Scientist: The target is bacterial integration host factor subunit beta: MNRSELIEHLAAKKDISNKRAEEIVNIIFNSMADAMVGGERIEIRGLGSFVIKEYDTYTGRNPKTGEPITVRPKKLPFFKVGKELKEMVIG

The starting design is an 87-residue minibinder: PSMEEYMRASERLVRKYRRKLAKAKTPRELYDLALEFNEKHNVILGGAAMEADGSKKDKMQIGMLMFAHLQVMAAFKNKIKALIAAQ

Predicted complex (target, then binder):
């Protein structure tokens, strides 16, 4: 389900305008992204967690020119599946 | 790859795994598929996060990818629950 489909679905399901549904969807998406930028963990009960993995700065090379470039530290979101899902299946 | 290409890659992967979800018949099969999706979609999410330039648009798109990830994982969990309850 893409953003536009979600907005239309929410508007219909909650009997609200598309504009109002869009505002709600934007708040949700921005809140999730803001938590990751802030280095926060987002726990989704019974499913898993979004966590941040951080990578150090290093100097690489431009493969076309051979010139050194600095690769900035990267903070990458990563979803870790919680043990609850495995426990449901295995037992 | 651009942010737009990551968004399209996510959409393709979501469609692929929603089809696999619909066909799967056992909780173990669903669990294995959920782990496959999680691994592949984490690559897309990581790539998009590396590409993002900090703009409001890119931040919104990261949120959209995270939400899509949760929707698919939840769909797998819900079908696992339904199949177990039917046993």
């Amino acid at each position: 389900m893409n953003r536009s489909e979600l907005i239309e679905h929410l508007a219909a399901k909650k009997d609200i305008s598309n504009k109002r549904a869009e505002e709600i969807v934007n708040i949700i998406f921005n809140s999730m992204a803001d938590a990751m930028v802030g280095g926060e963990r987002i726990e989704i009960r019974g499913l898993g967690s979004f966590v941040i993995k951080e990578y150090d700065t290093y100097t690489g090379r431009n493969p076309k020119t051979g010139e050194p470039i600095t690769v900035r530290p990267k903070k990458l979101p990563f979803f870790k599946v919680g043990k609850e899902l495995k426990e449901m299946v295995i037992g | 790859p651009s942010m737009e290409e990551y968004m399209r890659a996510s959409e393709r992967l979501v469609r692929k795994y929603r089809r696999k979800l619909a066909k799967a018949k056992t909780p173990r099969e669903l669990y294995d598929l959920a782990l496959e999706f999680n691994e592949k979609h984490n690559v897309i999410l990581g790539g998009a996060a590396m590409e993002a330039d900090g703009s409001k648009k890119d931040k919104m798109q990261i949120g959209m990818l995270m939400f899509a990830h949760l929707q698919v994982m939840a769909a797998f969990k819900n079908k696992i629950k339904a199949l177990i309850a039917a046993q």

How does it sit?

Colleague: Binder helix 2 runs along target strand residues L76 to V81 and reaches L85 and V89. Helix 3 covers a hydrophobic patch around target F29, M32 and F50, then continues to M88. These structures are models, so every effect on binding is a prediction, not a measurement.

Scientist: What does N38→H + K77→G do to the binder?

Colleague: Computed binding drops sharply, and no reliable pose emerges. In the parent, N38 hydrogen-bonds to the backbone of target F79, and K77 to that of G46. Glycine has no side chain to replace lysine's, but either edit could be responsible.

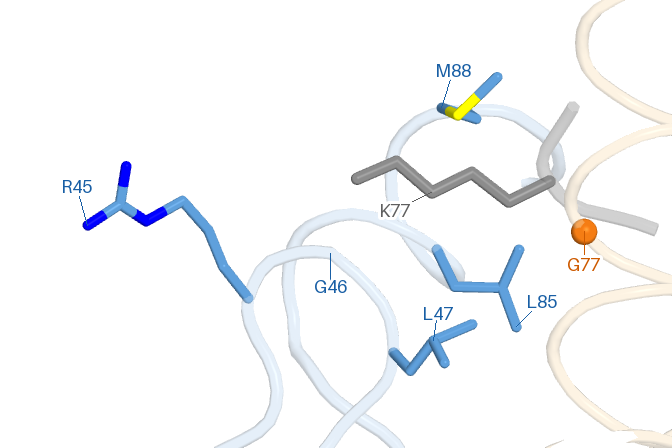
K77→G near target G46, L47, L85 and M88, with the old side chain gray, the new residue orange and target residues blue. Each close-up shows one of several predicted models, with close polar atoms joined by dashes; a bond that most other predictions lack is treated as absent in the text.

Scientist: And M60→N + G63→M + M66→L + L70→I?

Colleague: Computed binding is about level. M63 fills space against target F29, M32 and A33, while N60 loses N26 and F29, L66 trades M36 for P77, and I70 loses F79. Gains and losses may cancel.

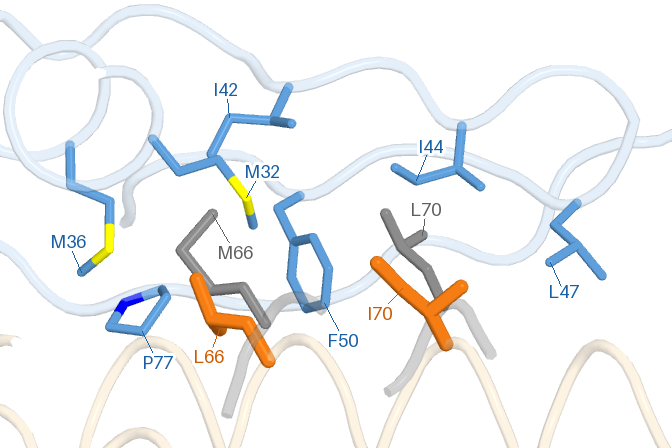
M66→L and L70→I near target M32, M36, I44 and F50.

Scientist: How about P27→Y + N38→F + M66→F + I80→L?

Colleague: The predicted effect is strongly negative. With no dependable pose, the new contacts are unknown. Phenylalanine cannot make N38's side-chain hydrogen bond, and it may crowd M66's place against target M32, M36 and F50.

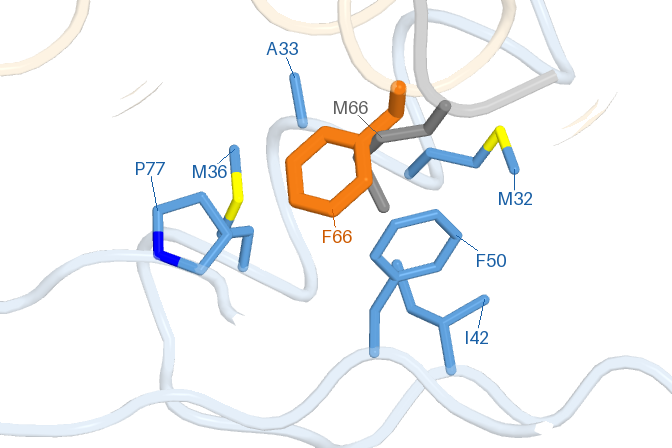
M66→F near target M32, M36 and F50.

Scientist: What happens with E11→H + F67→W + K77→I + K81→L?

Colleague: Computed binding goes down. I77 loses the hydrogen bond to target G46 and the contact with M88, and W67 no longer reaches target I28. L81 still touches M88, and position 11 stays off the interface.

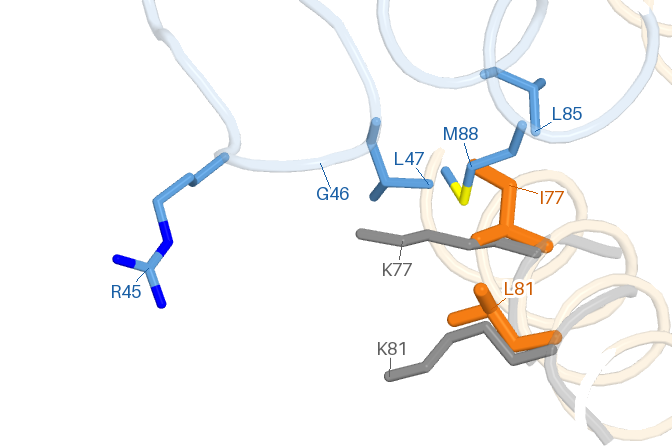
K77→I and K81→L near target G46, L47, L85 and M88.

Scientist: And M50→H + K59→R?

Colleague: The predicted effect is neutral. H50 touches target K74 instead of L76. R59 gives up some packing but keeps the salt bridge to target D34, so either positive side chain seems to serve.

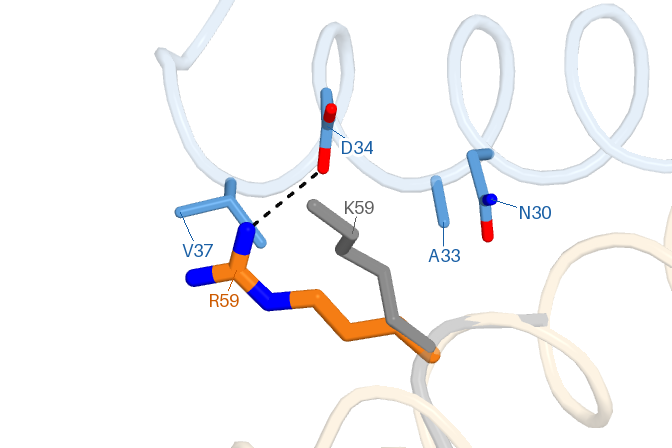
K59→R near target A33 and D34.

Scientist: What about N38→Y + L45→I + F67→M + L70→Y?

Colleague: Computed binding falls steeply, leaving no trustworthy pose. Tyrosine may be too large for L70's place against target I44, F50 and F79. This is also the third ring at binder 38 to accompany an unresolved pose, though always alongside other edits.

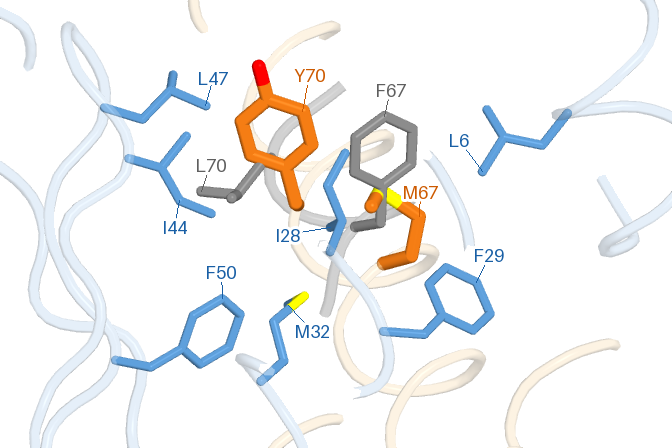
L70→Y and F67→M near target L6, F29, I44 and F50.

Scientist: How does M64→E + Q71→H fare?

Colleague: Computed binding goes up, and this variant becomes the parent. E64 keeps methionine's packing on target R3 and F29 and adds a hydrogen bond to R3's backbone. An acid plausibly suits that arginine's neighborhood. H71 makes no lasting contact, though its contribution cannot be separated out.

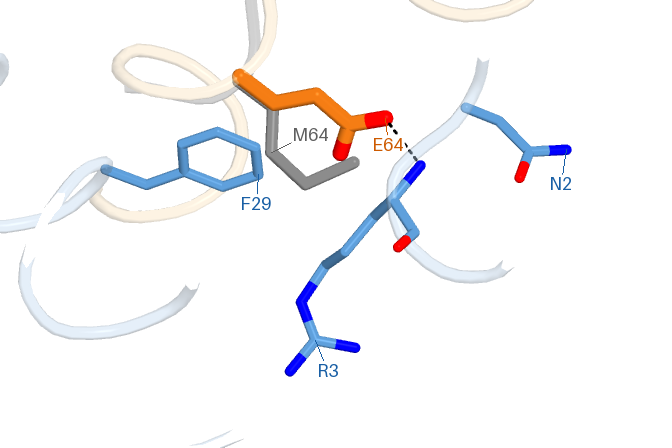
M64→E near target N2, R3 and F29.

Scientist: From that parent, Y31→L + A49→W + M66→R + K77→G?

Colleague: The predicted effect is large and negative. W49 gains target M36 and V37, but L31 loses L85, and G77 gives up nearly everything lysine touched. R66 hydrogen-bonds to target M32's backbone, yet puts a charge in a hydrophobic patch, which is probably costly.

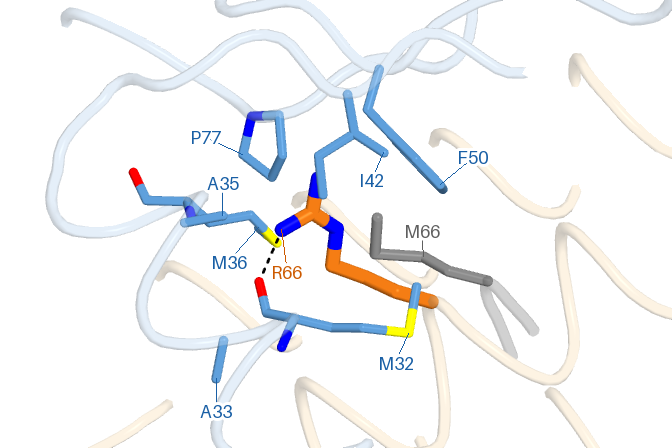
M66→R near target M32, M36 and F50.

Scientist: And L35→F + E64→R?

Colleague: Down goes computed binding. F35 loses leucine's contact with target V81. R64 still lies against target R3 and F29, but lacks the hydrogen bond and brings two positive charges together. Either edit could explain the decline.

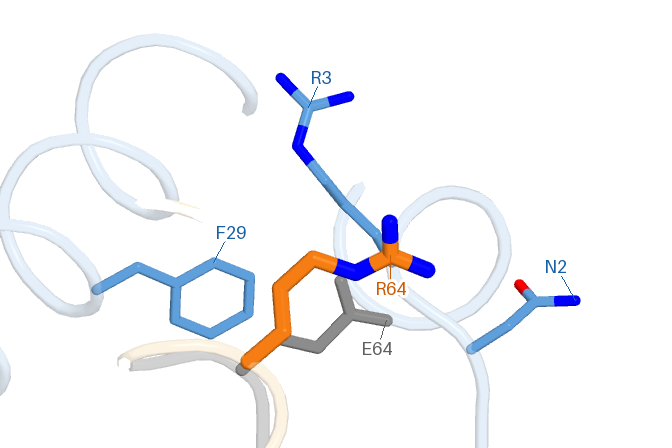
E64→R near target N2, R3 and F29.

Scientist: What comes of Y31→H + N42→W + L45→F + K77→Y?

Colleague: A large drop in computed binding. W42 shifts its hydrogen bond from target F79 to P77, F45 leaves target F50, H31 loses L85, and Y77 loses the bond to G46. The rings find other neighbors, which apparently do not compensate.

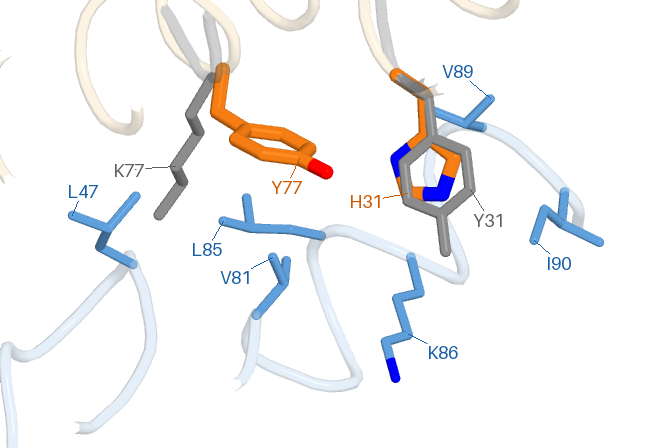
K77→Y and Y31→H near target L47, L85, K86 and V89, with the old binder overlaid on the new pose.

Scientist: And N42→Y + H69→F + L70→V + K77→N?

Colleague: The predicted effect is heavily negative. Y42 bonds to target Y55 instead of the F79 backbone, and N77 is probably too short to reach G46. The smaller V70 loses target M32 and F79, while F69 keeps histidine's partners.

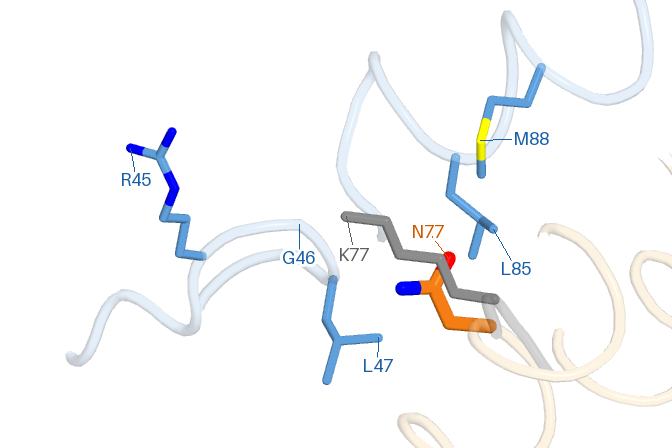
K77→N near target G46, L47, L85 and M88.

Scientist: How about R28→K + A34→F + G46→D + M73→Q?

Colleague: Computed binding barely moves. F34 gains packing on target L47, V81 and L85, Q73 adds F79, K28 keeps V89, and D46 only grazes the target. Binder K77 switches its backbone bond from target G46 to R45. The contacts don't explain why the added packing brings no gain.

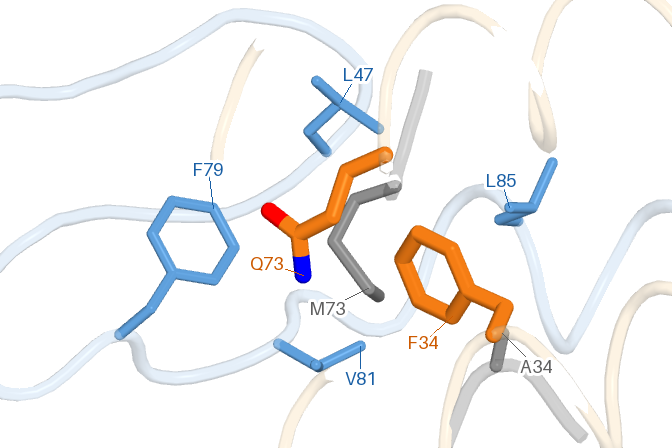
M73→Q and A34→F near target L47, F79, V81 and L85.

Scientist: What about Y31→M + A34→S + K77→M + I80→L?

Colleague: The predicted effect is negative. M31 keeps tyrosine's partners, S34 makes no stable contact, and L80 loses target L85. M77 preserves much of lysine's packing but not its bond to G46, hinting that the amino group matters.

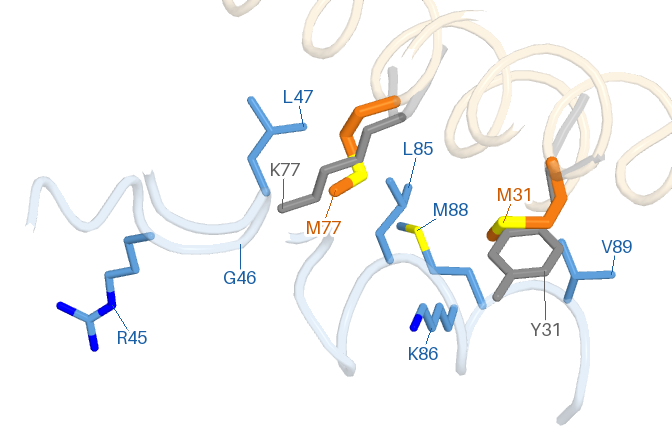
K77→M and Y31→M near target G46, L85, M88 and V89.

Scientist: And M60→E + K77→I?

Colleague: Computed binding declines. E60 trades packing on target F29 for a hydrogen bond to N30. I77 again loses G46 and M88, making it a likely contributor.

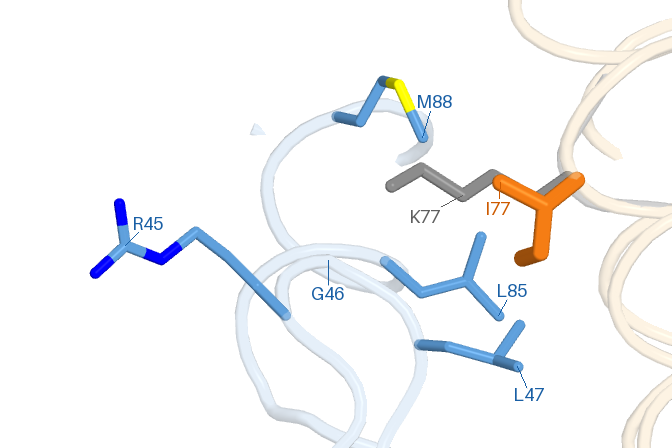
K77→I near target G46, L47, L85 and M88.

Scientist: What does M50→E + K56→E + K59→R + M60→I do?

Colleague: The predicted effect is positive, so these edits carry forward. E50 forms a salt bridge with target K74, R59 keeps the one with D34, and I60 retains N26 and F29. E56 stays off the interface. The new charge pair is a plausible cause, though untested alone.

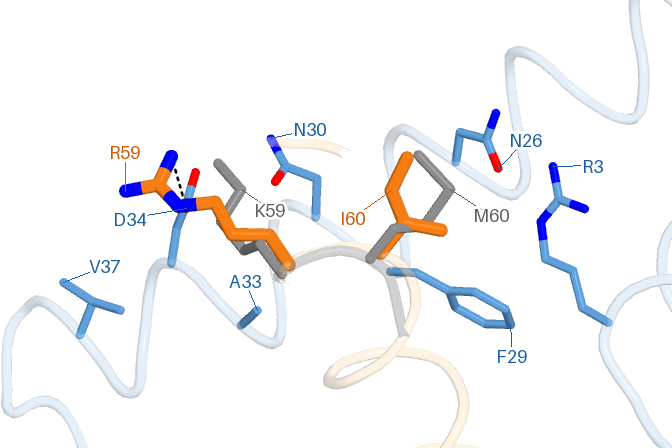
K59→R and M60→I near target N26, F29 and D34.

Scientist: On that parent, Y31→W + V43→E + I62→Q + F67→Y?

Colleague: Computed binding rises, and the variant is kept. W31 adds target V81 to L85, K86 and V89. Y67 keeps L6 and F29, reaches N2 and hydrogen-bonds to M1's backbone, presumably through its hydroxyl. E43 and Q62 have little or no target contact. The aromatic edits may outweigh losses elsewhere, including binder E64's hydrogen bond.

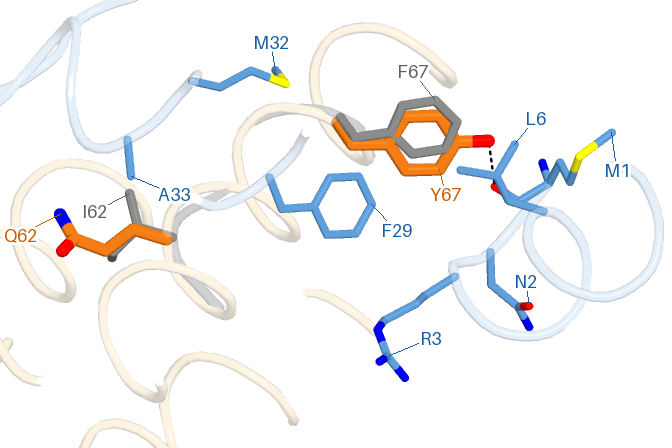
F67→Y and I62→Q near target M1, L6, F29 and A33.

Scientist: Which design is best overall?

Colleague: That one, with computed binding far above the start and a confidently modeled interface: PSMEEYMRASERLVRKYRRKLAKAKTPRELWDLALEFNEKHNEILGGAAEEADGSEKDRIQQGELMYAHLHVMAAFKNKIKALIAAQ

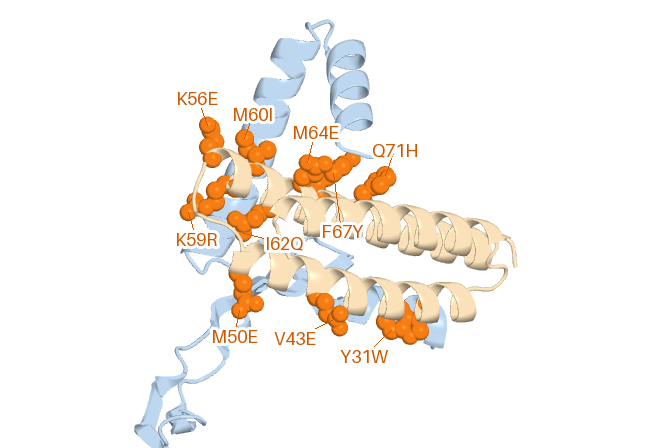
The final complex, with the target pale blue, the binder pale orange and side chains that differ from the start as orange spheres.

Scientist: So what does this target want from a binder?

Colleague: The predictions favor a hydrophobic center with well-placed polar anchors. Binder L45, M66 and L70 cover target F50 and its neighbors, with H69 alongside. N38 and N42 bond to the target F79 backbone, and K77 both reaches G46 and packs against L47, L85 and M88.

Around that center, the favored design has tryptophan at 31, a hydrophobic residue at 60, tyrosine at 67, acids at 50 and 64 facing target K74 and R3, and a positive side chain at 59 facing D34.

The predictions argue against replacing K77, placing rings at 38 or 42, burying a charge at 66, or putting arginine at 64. Since every variant combines edits, each single-position preference remains an inference.